A binder for this site on the NUDIX-family ADP-ribose pyrophosphatase YjhB faced a mixed chemical problem: strand backbone, nonpolar side chains and acidic loops lay together on one surface, and covering polar groups costs energy unless they find new partners. All structures and binding effects described here were computed, not measured.

Target sequence: MTYLPDDVYALIEESVPVLCVDFVPVRTNAQGREVGLILRDSPFGAVWCHLGGRVMRGETLVSALRRHASDTLDVDIAVDANAQPHHVYEWFPVELAPRDGTKHGQDPRKHSVGLSYVMEIIGEPAPRNEATAFGYFPVDDLPEPMWPGSEALVRHLLS

Starting 84-residue minibinder: MLTVDIKPPPADPNTEVTVEQDPRDGRVVTVAFRTPDGRPRVYDLTLNIDPDSEVLVRQRPVERNGRPKLEVTIYAYPKGEEPQ

Initially, binder T46 and N48 formed backbone hydrogen bonds with target F134 and T132. Binder R41 and Y43 engaged target D141, while binder V4 and K7 rested against target L39 and E144. Each mutant was built from, and compared with, the best binder so far, termed the reference.

## Mutant 1

D5L/L47S replaced a strand 1 aspartate that grazed target W48 and a strand 4 leucine that grazed target P127, T132 and A133. With these substitutions, binding was predicted to fall sharply. No reliable bound arrangement emerged. Serine may have removed nonpolar support for strand 4, although neither change was tested alone.

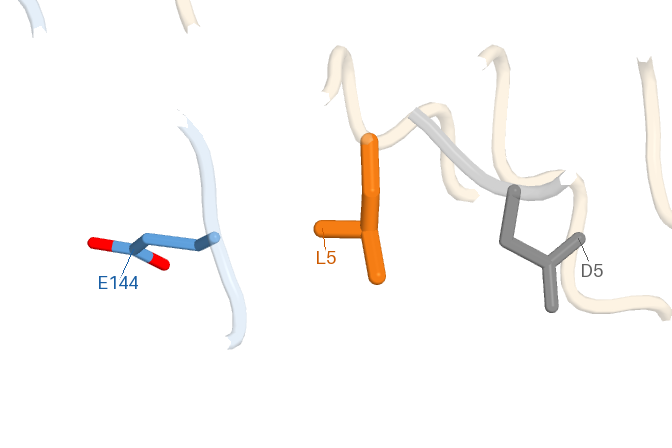
D5L on the earlier pose near target E144, with the old side chain gray, the new orange and the target blue. Throughout, dashed lines are the polar contacts of just the one model drawn; some don't hold up in repeat predictions, and the text doesn't count them.

## Mutant 2

P9I/L47A changed a loop proline with no lasting target contact and shortened the same leucine. The pair was predicted to be highly unfavorable for binding. Again the binder could not be placed confidently, perhaps because L47 mattered more than its light contacts implied.

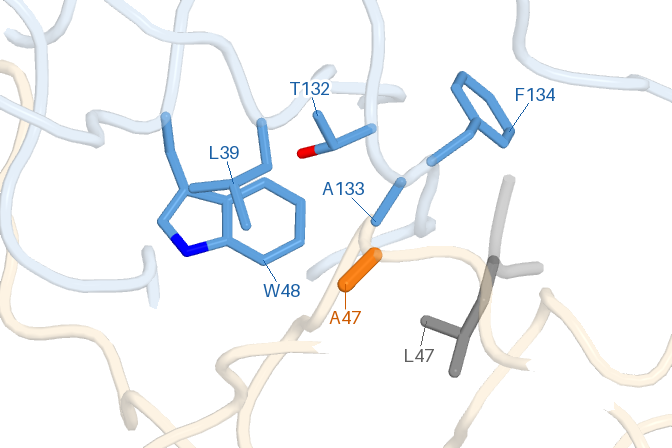
L47A on the earlier pose, with target L39, W48, T132, A133 and F134.

## Mutant 3

R27M/Y43F altered a loop arginine that brushed target A126 and a strand 4 tyrosine that lay against target F137 and hydrogen-bonded to D141. Owing to these changes, the modelled interaction was severely undermined. Phenylalanine kept the F137 contact but, lacking the hydroxyl, lost D141. That loss plausibly contributed, despite new hydrogen bonds from binder K7 and N48.

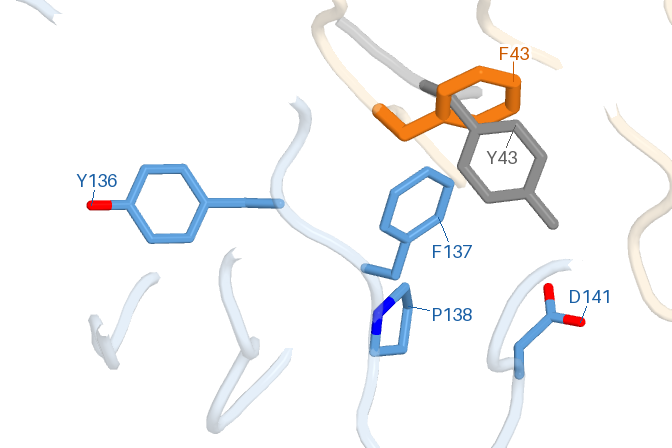
Y43F beside target F137, P138 and D141.

## Mutant 4

P9N/R41H/L45F/T46L changed the loop proline and three strand 4 residues. R41 had formed a salt bridge with target D141, L45 had skimmed target W48 and F137, and T46 had contacted target P127. Compared with the reference, the mutant gave looser predicted binding. Binder F45 and L46 packed more extensively, but H41 lost the salt bridge, which may have outweighed that gain.

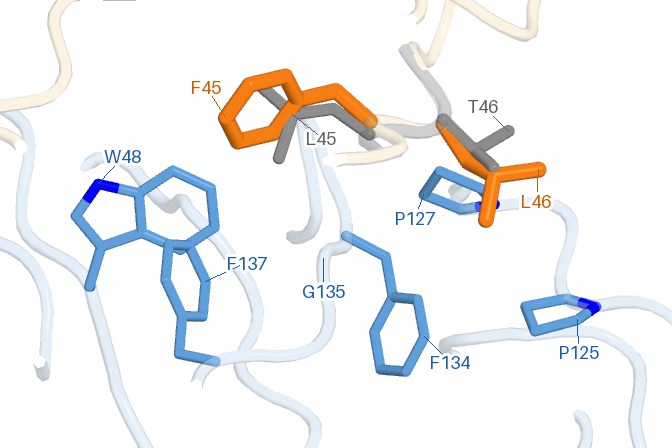
T46L and L45F among target W48, P125, P127, F134 and F137.

## Mutant 5

V4Y/R27F/Y43K/T46V affected residues touching target L39, A126 (lightly), F137 and P127, respectively. This combination was flagged as probably far looser than the reference. No dependable pose remained to explain why, though exchanging the Y43 ring for a flexible, charged chain was one possible cause.

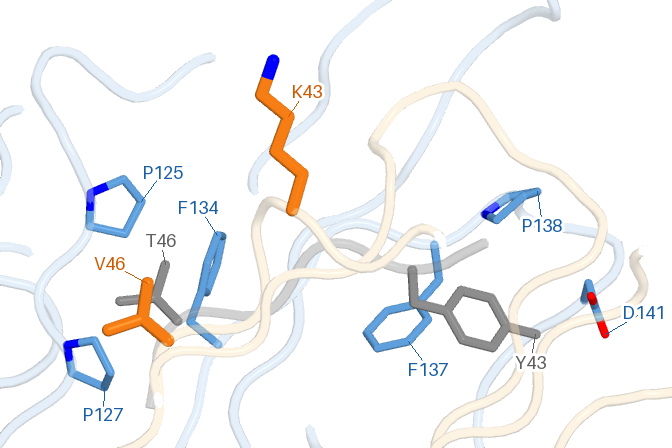
T46V and Y43K with target P127, F134, F137 and D141.

## Mutant 6

R27V/R41Y/D44S/L47V replaced the arginine paired with target D141 and three lightly contacting residues, including strand 4 D44 beside target Y136. Binding was expected to drop steeply. The binder shifted, with Y41 reaching target N29, Q31 and E34. Binder K69 took up a salt bridge to D141, apparently too little compensation as Y43 and N48 lost their hydrogen bonds to target D141 and A131.

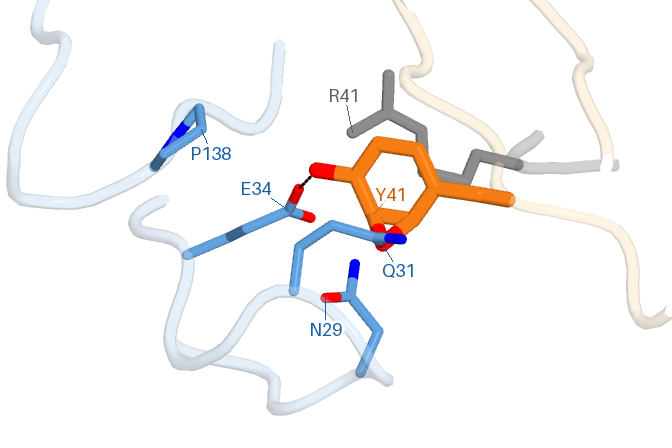
R41Y near target N29, Q31 and E34, with the old binder overlaid on the new pose.

## Mutant 7

P8Y/N48F put aromatic rings into two loop positions. P8 had grazed target E144, whereas N48 had contacted target P127 and hydrogen-bonded to the backbones of A131 and T132. The pair was computed to be strongly unfavorable. No convincing complex formed, possibly because a phenylalanine side chain cannot replace the amide's hydrogen bonding.

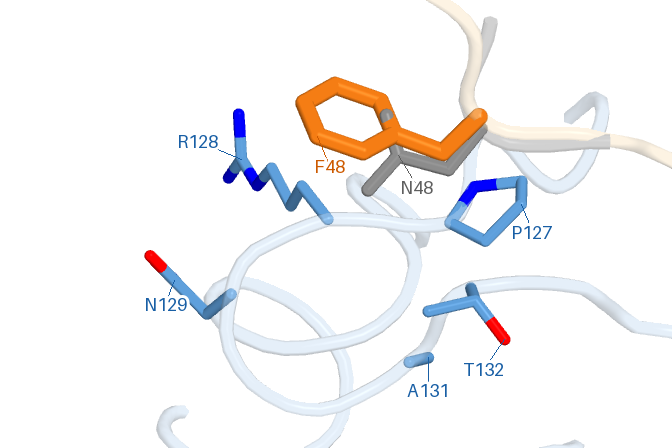
N48F beside target P127, A131 and T132.

## Mutant 8

I6D/R27W changed a strand 1 isoleucine and the loop arginine, in marginal contact with target E144 and A126, respectively. As a result, the predicted interaction was greatly weakened. The pose became uncertain. Aspartate, being charged and a poor strand former, may have unsettled strand 1.

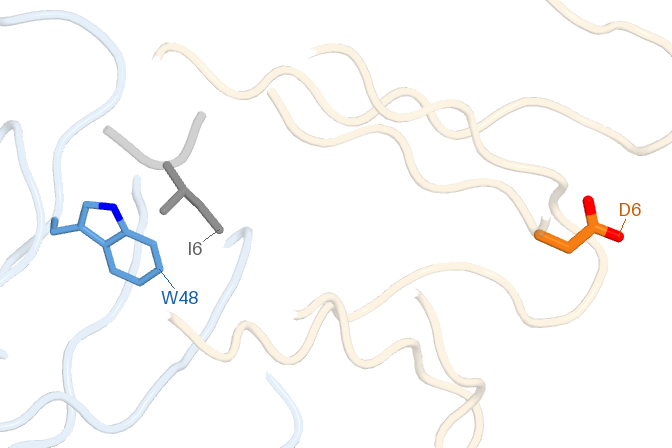
I6D on the earlier pose near target W48.

## Mutant 9

T3S/K7P/Q21R/D44G altered two noncontacting strand residues, the loop lysine against target E144, and the aspartate skimming target F134 to Y136. Relative to the reference, predicted binding was looser. In a shifted pose, binder P7 met target F137 and D141 to P143. Binder R67 and K69 replaced R41 and Y43 as polar partners of D141, seemingly a poorer arrangement.

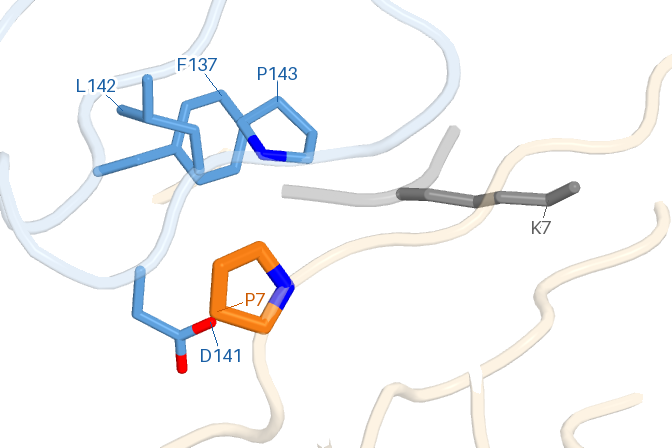
K7P with target F137, D141, L142 and P143, with the old binder overlaid on the new pose.

## Mutant 10

I6V/V42T trimmed the isoleucine that grazed target E144 and added a hydroxyl at a noncontacting strand 4 position. The prediction flagged it as probably tighter than the reference. Binder V6 only brushed target W48, P143 and E144, and T42 had no persistent partner, so their contacts did not explain the gain. Both substitutions were carried forward.

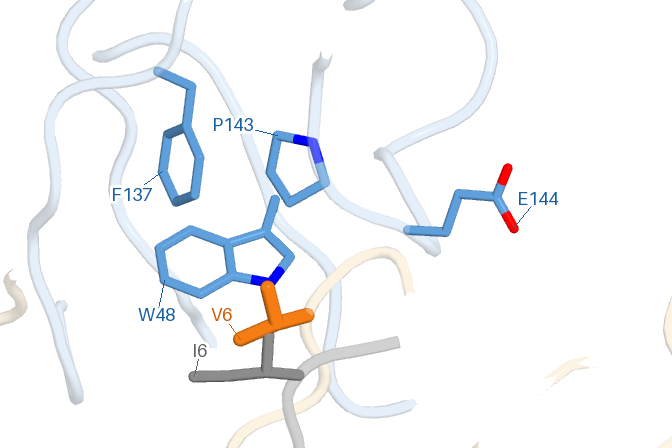
I6V near target W48, F137, P143 and E144.

## Mutant 11

L2V/D5I/K7Q/V28R was made on this new reference. There, L2 touched target T132, D5 met target W48 and P145, K7 lay against target P143 and E144, and strand 3 V28 had no partner. With these substitutions, binding was predicted to rise.

Binder V2 nestled against target L39, W48 and A133, I5 paired its backbone with target E144, and R28 formed a salt bridge with target E124. Binder Q7 made no lasting contact and Y43 lost a hydrogen bond to D141, but the T3 and T42 backbones bonded to target W48 and Q31. Nonpolar burial and charge pairing could both have helped. All four substitutions entered the reference.

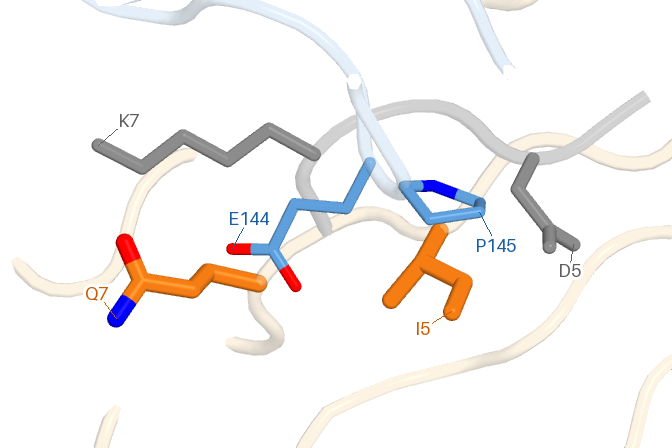
D5I and K7Q near target E144 and P145, with the old binder overlaid on the new pose.

## Mutant 12

I5E/L47E/R64V/K69A changed the strand 4 leucine and three partners of target E144: I5 and the salt-bridging R64 and K69 of strands 5 and 6. The set was predicted to be very unfavorable. No credible pose survived. Adding acids while removing bases probably created repulsion at this acidic surface.

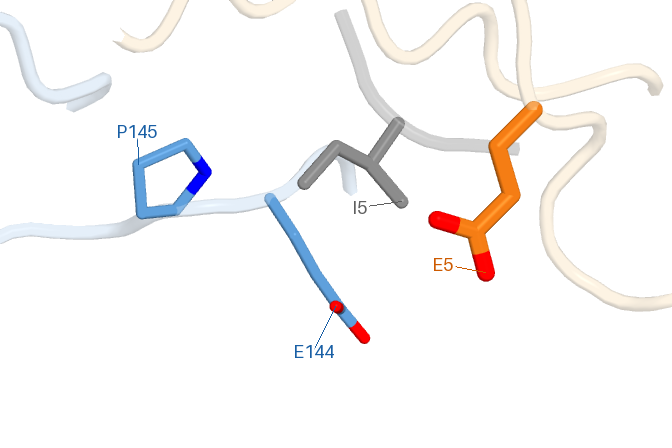
I5E on the earlier pose beside target E144 and P145.

## Mutant 13

D37E/D44N lengthened a noncontacting loop residue and neutralized D44, which by now formed a salt bridge with target R27 and paired with the backbone of target Y136. Because of these substitutions, the computed interaction was undermined. Binder N44 kept neither bond, suggesting that the charge had helped seat this part of strand 4.

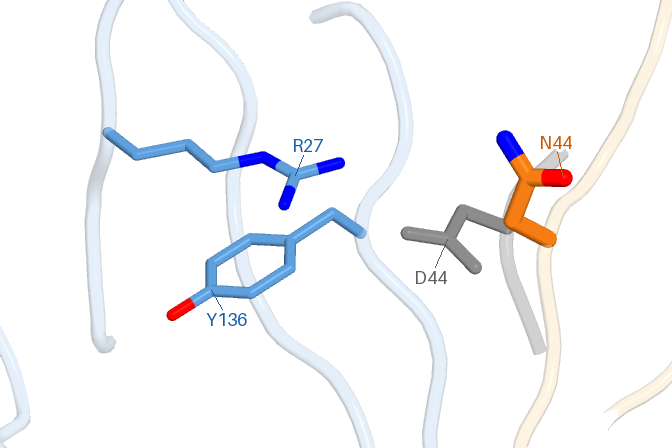
D44N with target R27 and Y136.

## Mutant 14

T3M/I5R/D44L/T46V replaced residues whose backbones bonded to target W48, E144, Y136 and F134, respectively. It produced looser modelled binding than the reference. Binder V46 preserved its contacts and R5 bonded to W48 in place of position 3, but L44 lost target R27 and Y136. That loss and the rearranged strand 1 contacts were both plausible causes.

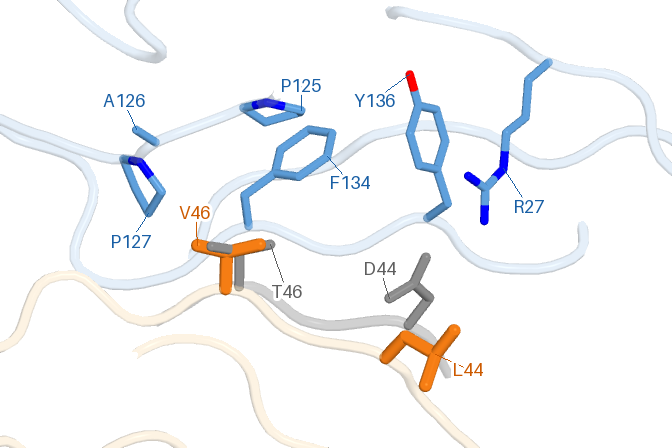
T46V and D44L with target R27, P127, F134 and Y136.

## Mutant 15

T35N/R39K altered a strand 3 threonine that brushed target D141 and a strand 4 arginine salt-bridged to it. The pair was flagged as probably looser than the reference. Neither new residue held a target contact. Lysine kept the charge but perhaps lacked the reach and geometry of arginine.

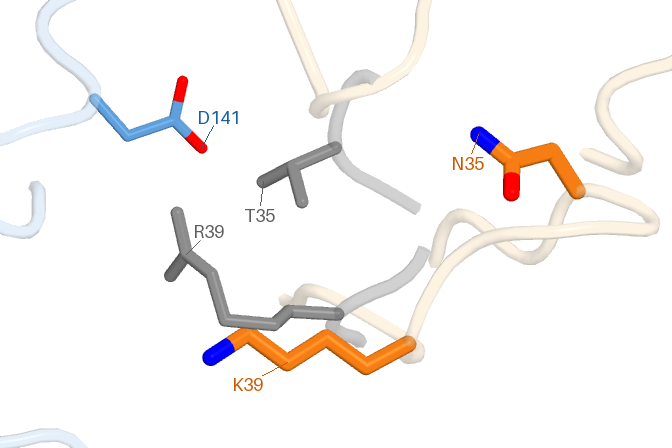
R39K and T35N near target D141.

## Mutant 16

I5L/R41K/D44R/L47Y changed partners of target E144, D141 and R27, plus the leucine grazing target A133. Once these were applied, binding was expected to decline markedly. Binder K41 retained its salt bridge and Y47 met A133, but L5 disengaged and R44 lost both the salt bridge and the backbone pairing. Placing arginine opposite target R27 likely added repulsion.

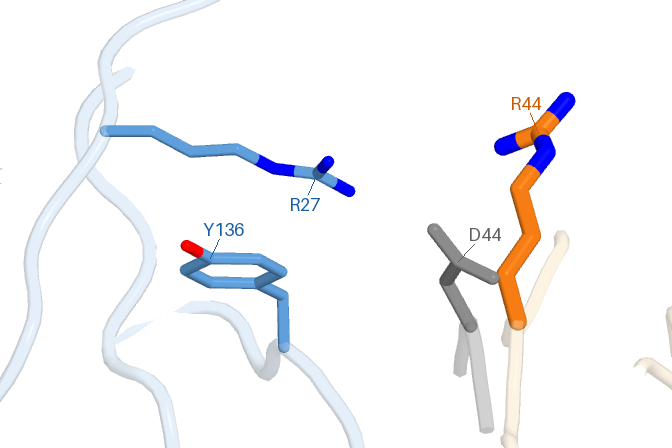
D44R with target R27 and Y136.

## Mutant 17

V4Y/T46L enlarged residues resting on target W48 and P127. The combination was predicted to be unfavorable for binding. Binder L46 added target P125, and Y4 reached target L39, T132 and A133. However, binder V2 lost L39 and A133 and T3 lost its bond to W48, so the tyrosine appeared to displace its neighbors.

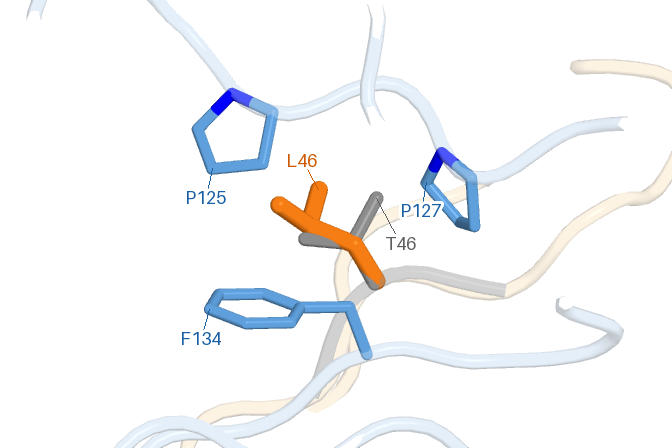
T46L beside target P125, P127 and F134.

## Mutant 18

V4N/K69N replaced the valine on target W48 and a lysine salt-bridged to target E144. Due to these changes, the modelled interaction was weakened. Binder N4 lost contact and N69 offered only a hydrogen bond to E144, while the T3 and T42 backbone bonds disappeared. Reduced nonpolar packing and lost charge pairing may both have contributed.

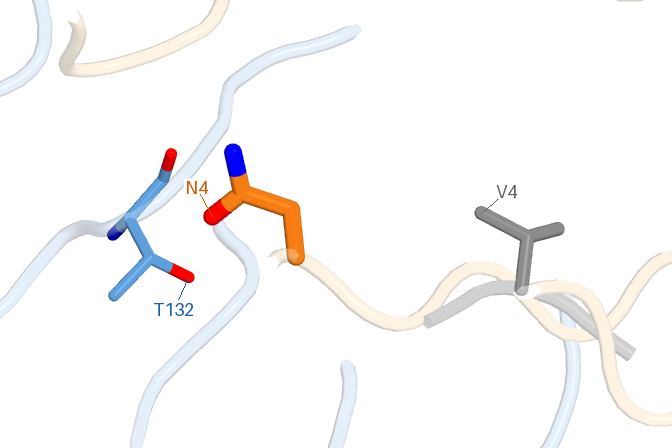
V4N near target T132, with the old binder overlaid on the new pose.

## The final design and the target's preferences

Mutant 11 was the best design, carrying L2V/D5I/I6V/K7Q/V28R/V42T. It was predicted to be far better than the start, with a confidently modelled interface.

Final sequence: MVTVIVQPPPADPNTEVTVEQDPRDGRRVTVAFRTPDGRPRTYDLTLNIDPDSEVLVRQRPVERNGRPKLEVTIYAYPKGEEPQ

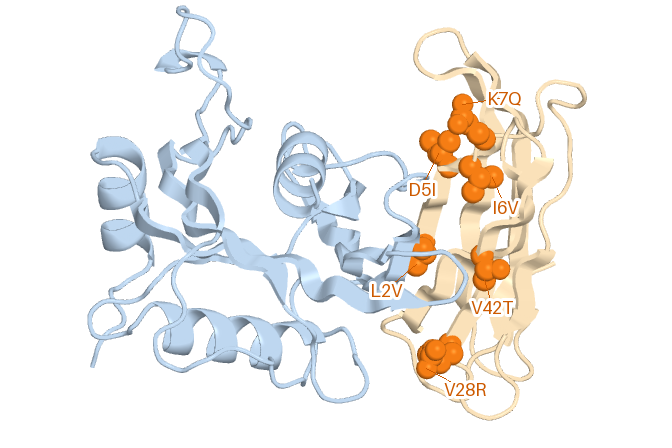
The final complex, with the target pale blue, the binder pale orange and side chains differing from the start as orange spheres.

The predictions favored backbone pairing of binder D44, T46 and N48 with target Y136, F134 and T132, supported by Y43 and L45 against target F137. On strand 1, they favored compact, branched nonpolar residues: V2 and V4 at target W48, and I5 along target E144. Complementary charges surrounded this core, with binder R39 and R41 facing target D141, R64 and K69 facing target E144, R28 facing target E124, and D44 facing target R27.

Because substitutions always came in groups, individual preferences remained inferences. With that caveat, the predictions favored keeping tyrosine at binder position 43, aspartate at 44, leucine at 47 and asparagine at 48. They argued against bulky or polar residues at position 4, aspartate at 6, and shortening or neutralizing the basic side chains that reached the target's acids.